The target is an Rrf2 family transcriptional regulator from Limisphaerales, possibly just one domain of it: MKLSLRTEYALRALMTLAEAPNQALLRIQAIAERQRIPKRFLEQILNDLRSGGLVESRRGVSGGYRLARPAHTITVREVIQQFEPAGTTAGRAGSATDAATPEEEALRDLWSRASAAMLAVFEKETLASLCQRAAELRRMRGEPMDYVI

The starting binder is a 124-residue nanobody: QVQLQESGGGLVQAGGSLRLSCAASGRTSSLEFMGWFRQAPGKEREFVATVFLEDGETVYADFVKGRFTLSRDNAKNMVYLQMNSLKPEDTAVYYCGAGKYILYMFEPEGIDYWGQGTQVTVSS

In silico complex, binder last:
């Protein structure tokens, strides 16, 4: 099971916003360049994130985007559920009009348990904890954590 | 209401080049993107490249970057895929696709209009 590009880019955009010092507004161009996300695609991602209450925006020369809620309150599961249809994370459902064989039902049950375990992991992970891990990795590589906006 | 017509497929030796064309006609003003998918025998249709019609930005699948170039002619509603350094694994039916739902443009389910496809065969 893997995340779509839209979900991956959404998480990377959110982490970039969370890493901004003092909740500074970031321009879409800065986010797109830092994360190498196509700008038109990022516009749609940010629109959806704003509609879902995860980011807010301001217009004008000093405008941009920032998180609408503290990073420690935003779970990975909640971002995934906004961008992934329910069927994408649960695997492919069989025909509902046919009686399932015992083998089909056993496989569906196995997949359901695996999916629930994965979602439980995503529920425990926050945007803040992801950013913490990214900062840790940057320090281990000797890279400065420096936002030049 | 949008019709897409591909052309330019054919047989080519490995290392060779082909240029695919896609003409869009009908009510094209609603489109946000146009691009290419491909389908090898027994496989699902997969994203190759797309261009945003508003600003011309292009996006490529990882497996083709550096080898394929997408370009367009806005006046003629044409999109071109220049395919260089072709490999046998590039053998597939190539489909022009277009739509308006940008968030889903990398997935076949997010494509509103399809062409009929053009065969590309790369021999070793």
């Amino acid at each position: 099971m893997k995340l779509s590009l839209r979900t991956e880019y959404a998480l990377r955009a959110l982490m970039t916003l969370a890493e901004a010092p003092n909740q500074a507004l970031l321009r879409i161009q800065a986010i797109a360049e830092r994360q190498r996300i196509p700008k038109r695609f990022l516009e749609q991602i940010l629109n959806d994130l704003r509609s879902g209450g995860l980011v807010e925006s301001r217009r004008g020369v000093s405008g941009g985007y920032r998180l609408a809620r503290p990073a420690h309150t935003i779970t990975v599961r909640e971002v995934i559920q906004q961008f992934e249809p329910a069927g994408t994370t649960a695997g492919r459902a069989g025909s509902a009009t046919d009686a399932a064989t015992p083998e089909e039902e056993a496989l569906r049950d196995l997949w359901s348990r695996a999916s629930a375990a994965m979602l439980a992991v995503f529920e425990k992970e926050t945007l803040a904890s992801l950013c913490q891990r990214a900062a840790e990795l940057r320090r281990m590589r000797g890279e400065p954590m420096d936002y030049v906006i | 209401q949008v019709q897409l017509q591909e052309s330019g497929g054919g047989l080519v030796q490995a290392g060779g080049s082909l240029r695919l064309s896609c003409a869009a006609s009908g009510r094209t003003s609603s489109l946000e993107f146009m691009g290419w998918f491909r389908q090898a025998p027994g496989k699902e249709r997969e994203f190759v490249a797309t261009v945003f019609l508003e600003d011309g930005e292009t996006v490529y699948a990882d497996f083709v970057k550096g080898r394929f170039t997408l370009s367009r002619d806005n006046a003629k509603n044409m999109v071109y895929l220049q395919m260089n350094s072709l490999k046998p694994e590039d053998t597939a039916v190539y489909y022009c696709g277009a739509g308006k739902y940008i968030l889903y443009m990398f997935e076949p389910e997010g494509i509103d209009y399809w062409g009929q496809g053009t065969q590309v065969t790369v021999s070793s």

Residues are numbered sequentially along each chain, not by an antibody scheme. The target's site comprises L5, R6, Y9, R40, F41, Q44, I45, D48 and F83 in helices, and K2, S4, P38 and P85 in loops. The nanobody's CDR1 and CDR2 gather around target P38 and R40, while CDR3 lies against L5, R6, F41 and their neighbors.

All structures and binding changes here are computed predictions, not measurements. Each variant is built on and compared with the parent sequence, the best design up to that point.

## Variant 1: E32S

Binder E32, in CDR1, forms a salt bridge with target R40. What happens when it becomes a small, neutral serine?

Result: Predicted affinity decreases, and the model cannot place the binder reliably. Serine lacks glutamate's charge and reach, so loss of the salt bridge is the likely cause.

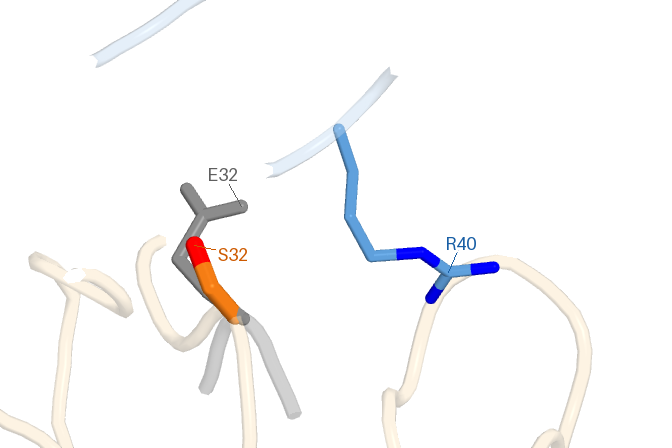
E32S beside target R40, with the old side chain gray, the new one orange and target residues blue. Only one of the repeated predictions is pictured each time, with dashes for its possible hydrogen bonds; only those that persist from model to model count as bonds in the text.

## Variant 2: E54Q and F106V

Binder E54, in CDR2, rests against target R40 and pairs with its charge; F106, in CDR3, contacts target L5 and F41. How does the design fare with a neutral amide and a smaller hydrophobe?

Result: This is a poorer predicted binder, with an uncertain pose. Either the missing charge or the reduced nonpolar surface could be responsible.

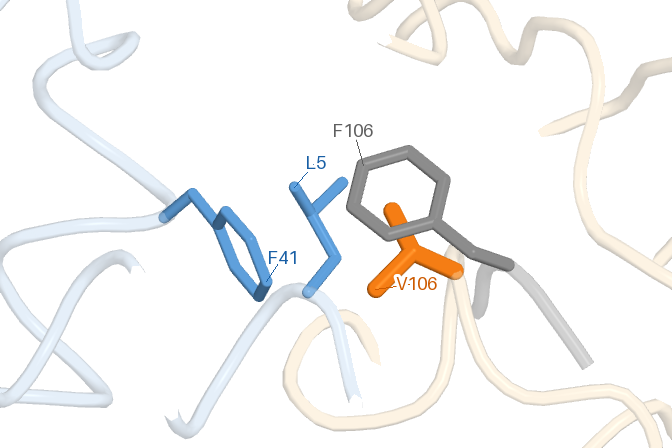
F106V with target L5 and F41.

## Variant 3: G56D

Binder G56, in CDR2, has no steady contact with the target. Does an aspartate here matter?

Result: The variant ranks about level with the parent sequence, which is retained. D56 makes no lasting contact either, so its charge apparently finds no partner.

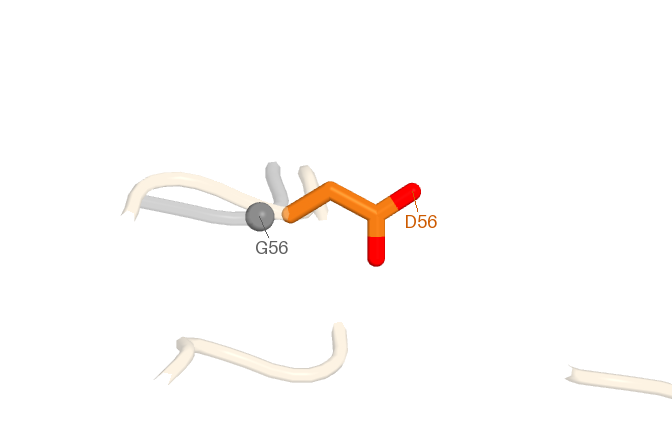
G56D, with no target residue near enough to draw.

## Variant 4: Y104H and F106L

In CDR3, binder Y104 lies against target R6, and F106 against L5 and F41. What follows from making both smaller?

Result: The pair is expected to reduce affinity, and no dependable pose emerges. Histidine offers arginine less ring surface, and leucine gives up aromatic contact with F41; either may contribute.

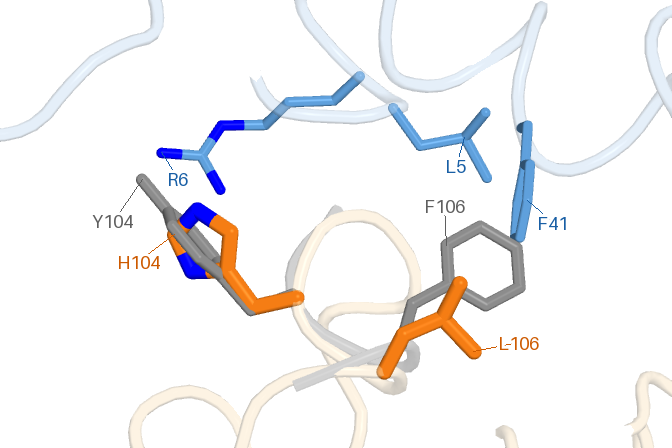
Y104H and F106L with target L5, R6 and F41.

## Variant 5: D55F

Binder D55, in CDR2, only grazes target R40. What does a large aromatic ring do in its place?

Result: The variant ranks lower, and its placement is unclear. So faint a contact explains little, though D55 may add useful negative charge near R40 or support the loop's turn.

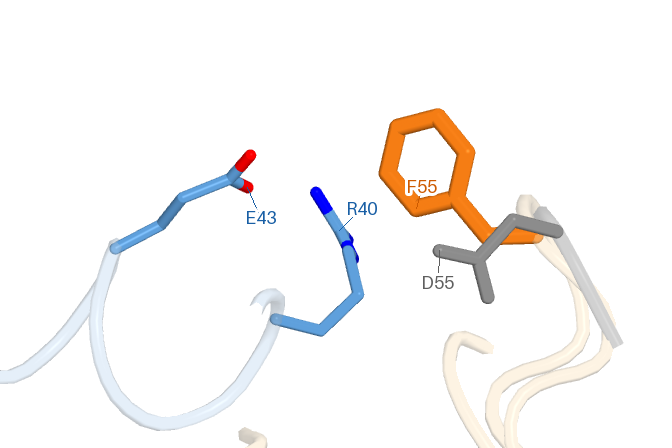
D55F, overlaid on the parent sequence's pose, with target R40 and E43.

## Variant 6: I102N and Y104W

Binder I102 sits against target F41 and Q44, and Y104 against R6. How does CDR3 respond to a polar residue at the first position and a larger ring at the second?

Result: Predicted affinity increases greatly, and this becomes the parent sequence. W104 keeps the contact with R6, while N102 merely brushes F41 and Q44. Elsewhere, binder F47 gains contact with target L5, F52 with F41, and Y101 with R40. Binder E32 loses its salt bridge to R40, and L103 its contact with R6.

Tryptophan's broad ring is a good partner for arginine, and the scattered changes suggest that the binder settles differently on the site. Neither mutation can be credited alone.

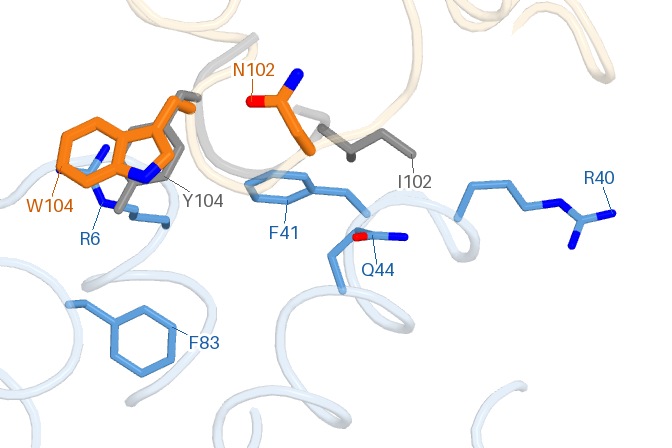
I102N and Y104W with target R6, R40, F41, Q44 and F83.

## Variant 7: E57P

Binder E57, in CDR2, contacts target P38. What is the effect of a proline here?

Result: The variant is a far poorer predicted binder, without a well-defined pose. Proline restricts the backbone and removes its amide hydrogen, so it may distort CDR2 as well as sacrificing the glutamate's contact.

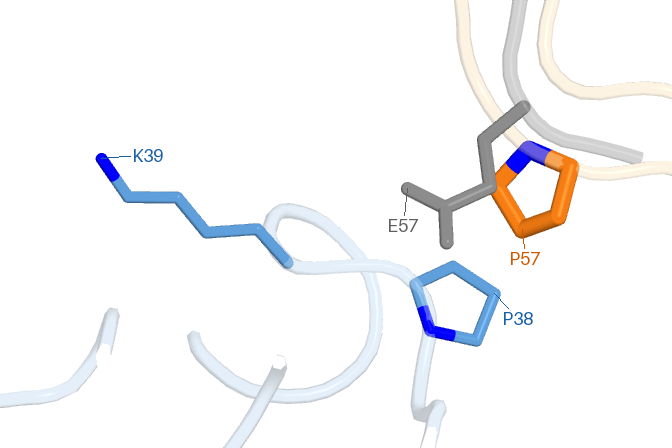
E57P with target P38 and K39.

## Variant 8: Y101F and L103P

Binder Y101 touches target R40 and Q44, while L103 nestles among Q44, I45, D48 and F83. What if the tyrosine loses its hydroxyl and the leucine becomes proline?

Result: Predicted affinity decreases sharply, and the binder's position becomes uncertain. Proline is the likelier culprit, since it shortens a well-surrounded side chain and constrains CDR3, but the two effects are not separated.

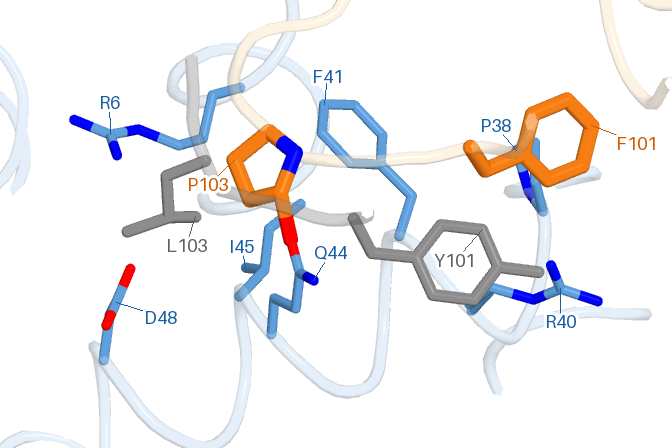
Y101F and L103P with target R40, F41, Q44, I45 and D48 among the surrounding residues.

## Variant 9: N102S

Binder N102 makes only glancing contact with target F41 and Q44. Is serine, also polar but shorter, an equivalent?

Result: The variant ranks far lower, and the model finds no convincing arrangement. The contacts do not account for a drop this large. Asparagine may help hold the shape of CDR3.

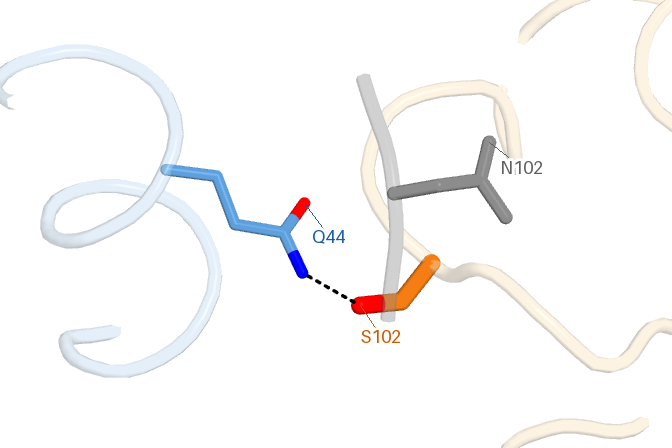
N102S with target Q44.

## Variant 10: W104Q and E107W

Binder W104 and E107 both meet target R6, the first with its ring and the second through a salt bridge. What happens when 104 becomes glutamine and 107 takes a tryptophan?

Result: These mutations are expected to reduce affinity greatly, and the pose is unresolved. R6 loses both its existing partners, and a ring at 107 apparently does not compensate.

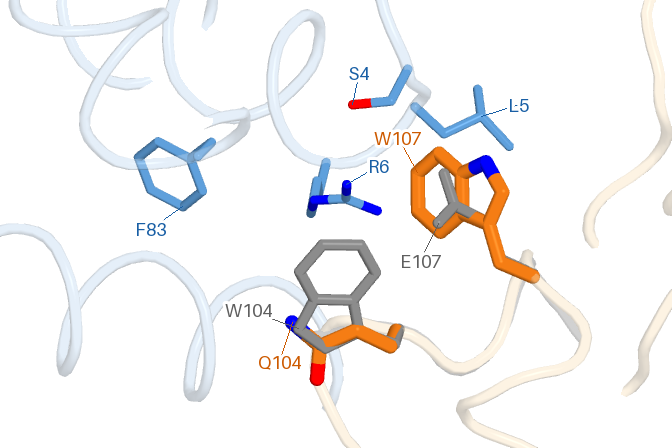
W104Q and E107W, overlaid on the parent sequence's pose, with target S4, L5, R6 and F83.

## Variant 11: L103F and F106W

Binder L103 contacts target Q44, I45, D48 and F83, and F106 contacts L5 and F41. How does enlarging both side chains play out?

Result: This is a much poorer predicted binder, with no reliable placement. Both positions stay hydrophobic, so crowding at one or both is a plausible explanation.

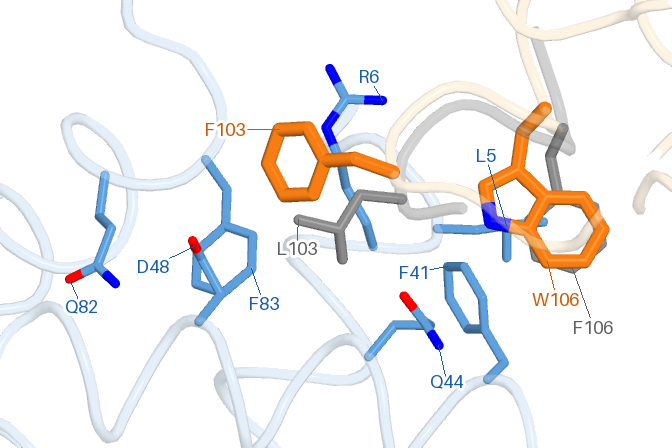
L103F and F106W, overlaid on the parent sequence's pose, with target L5, F41, Q44, D48 and F83 among the nearby residues.

## Variant 12: E107Y

Binder E107 pairs with the positive charge of target R6. What does tyrosine do here, with W104 still in place?

Result: Predicted affinity decreases steeply, and the model is unsure where the binder sits. Tyrosine can stack with arginine but cannot supply the salt bridge, and its bulk may also fit badly.

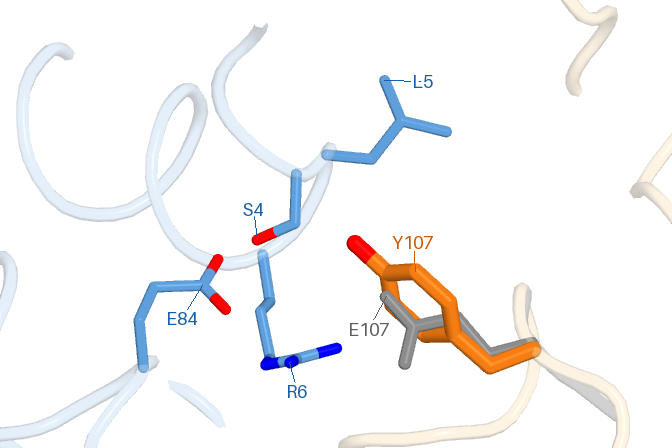
E107Y, overlaid on the parent sequence's pose, with target S4, L5, R6 and E84.

## Variant 13: Y101I

Binder Y101 lies against target R40 and Q44. What changes with a compact, branched isoleucine?

Result: The variant ranks higher and becomes the parent sequence. I101 keeps the contact with R40 but not Q44, and binder E32 regains its salt bridge to R40. The smaller side chain may leave the arginine room to reach E32.

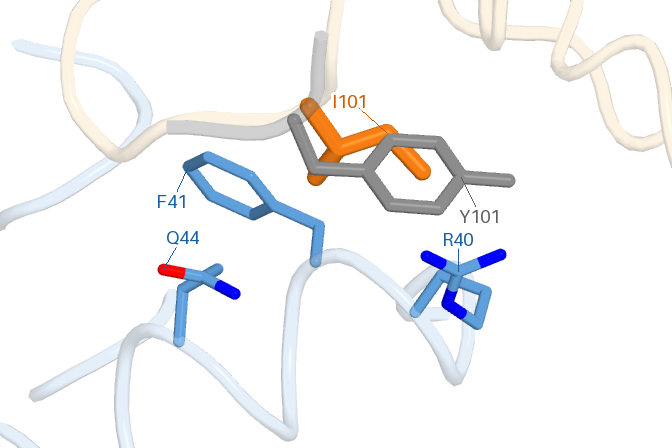
Y101I with target R40, F41 and Q44.

## Variant 14: F52R and L103I

Binder F52, in CDR2, contacts target P38 and F41, and L103 sits among Q44, I45, D48 and F83. How do an arginine and an isomer of leucine fare?

Result: The variant ranks far lower, with no trustworthy pose. Arginine brings positive charge to a nonpolar patch close to target R40, which is probably unfavorable. Isoleucine's different branching could also spoil the fit at 103.

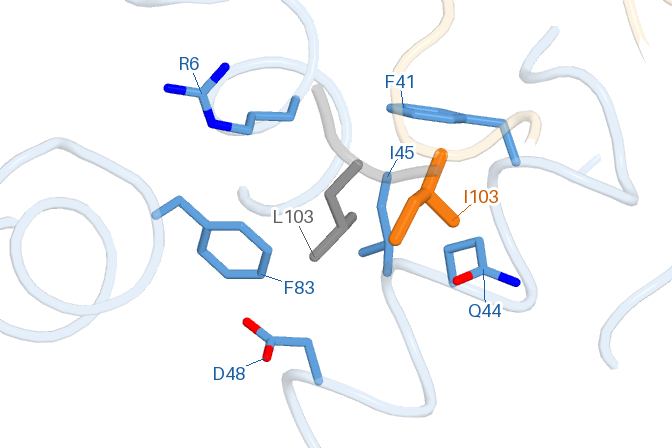
L103I, overlaid on the parent sequence's pose, with target R6, F41, Q44, I45, D48 and F83.

## Variant 15: G56D

Binder G56 still has no steady target contact. Does aspartate behave differently now that CDR3 has changed?

Result: Predicted affinity is again essentially unchanged, and the parent sequence keeps its glycine. D56 remains unengaged, suggesting that this position lies outside the working interface.

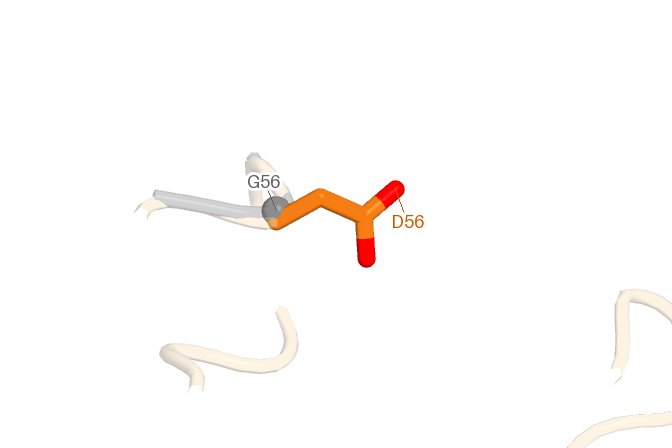
G56D, again with no target residue within drawing range.

## Variant 16: M105Y

Binder M105, in CDR3, rests on target F41. What comes of exchanging its flexible chain for an aromatic ring?

Result: The mutation is expected to reduce affinity substantially, and the binder's placement is in doubt. Methionine can mold itself around F41, whereas the rigid, polar-tipped tyrosine may not fit.

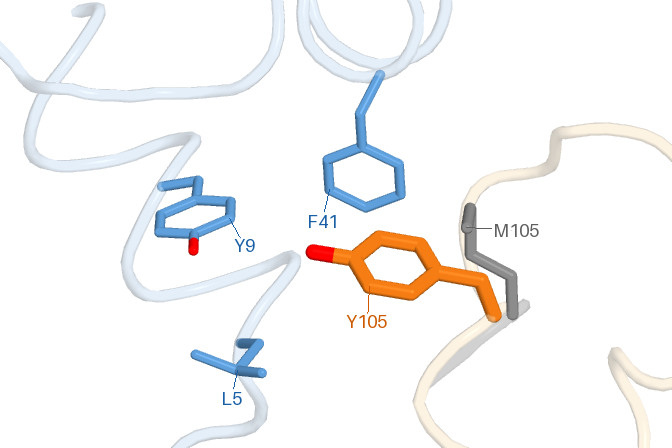
M105Y, overlaid on the parent sequence's pose, with target L5, Y9 and F41.

## Variant 17: E107H

Binder E107 still forms its salt bridge with target R6. How does histidine, which can accept a hydrogen bond, compare?

Result: This is a poorer predicted binder. H107 does form a hydrogen bond with R6, but without a negative charge it probably holds the arginine less well than glutamate does.

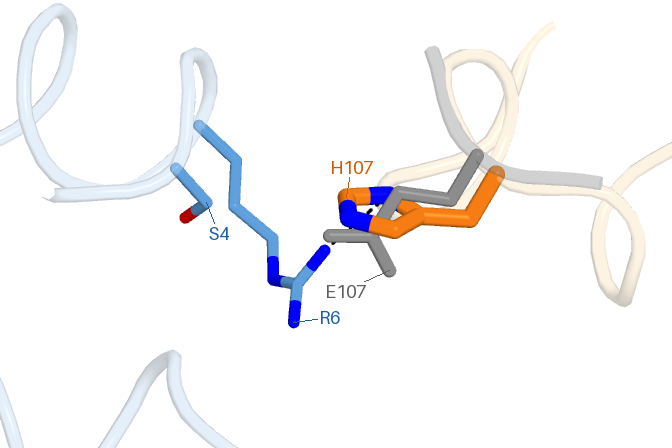
E107H with target S4 and R6.

## The best design

Variant 13 is the best overall, carrying Y101I, I102N and Y104W. It ranks far higher than the starting nanobody, and its interface is predicted with confidence.

Its sequence is: QVQLQESGGGLVQAGGSLRLSCAASGRTSSLEFMGWFRQAPGKEREFVATVFLEDGETVYADFVKGRFTLSRDNAKNMVYLQMNSLKPEDTAVYYCGAGKINLWMFEPEGIDYWGQGTQVTVSS

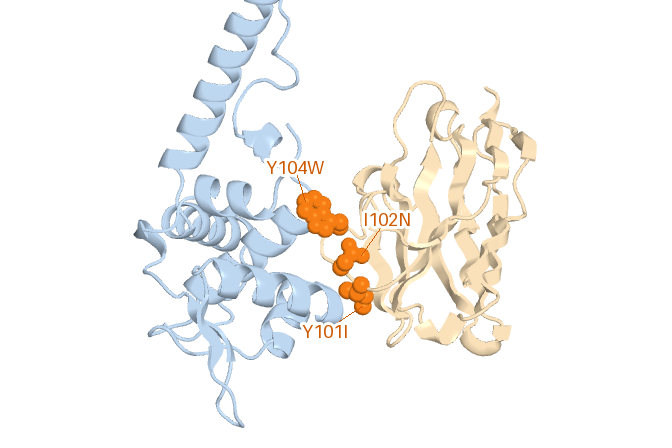
The whole final complex, with the target pale blue, the binder pale orange and side chains that differ from the start as orange spheres.

## What this target wants

The predictions favor acidic partners for the target's arginines, with nonpolar surface alongside. Target R40 pairs with binder E32 and E54 and leans on the compact I101. Target R6 pairs with binder E107 and lies against W104, which also reaches P85. Binder framework residue D62 adds a salt bridge to target K2, though no variant tests it.

The nonpolar contacts appear to need closely matched shapes. Binder F52, M105 and F106 cover target F41; F47 and F106 meet L5; and L103 fits among Q44, I45, D48 and F83. Every variant altering 52, 103 or 106 ranks lower, although each contains a second mutation. Binder E57 and V59 rest against target P38.

The predictions argue against neutralizing E32 or E107 and against putting proline at 57 or tyrosine at 105. They also favor keeping D55 and N102, whose light contacts understate their apparent importance, while an aspartate at 56, clear of the target, makes little predicted difference.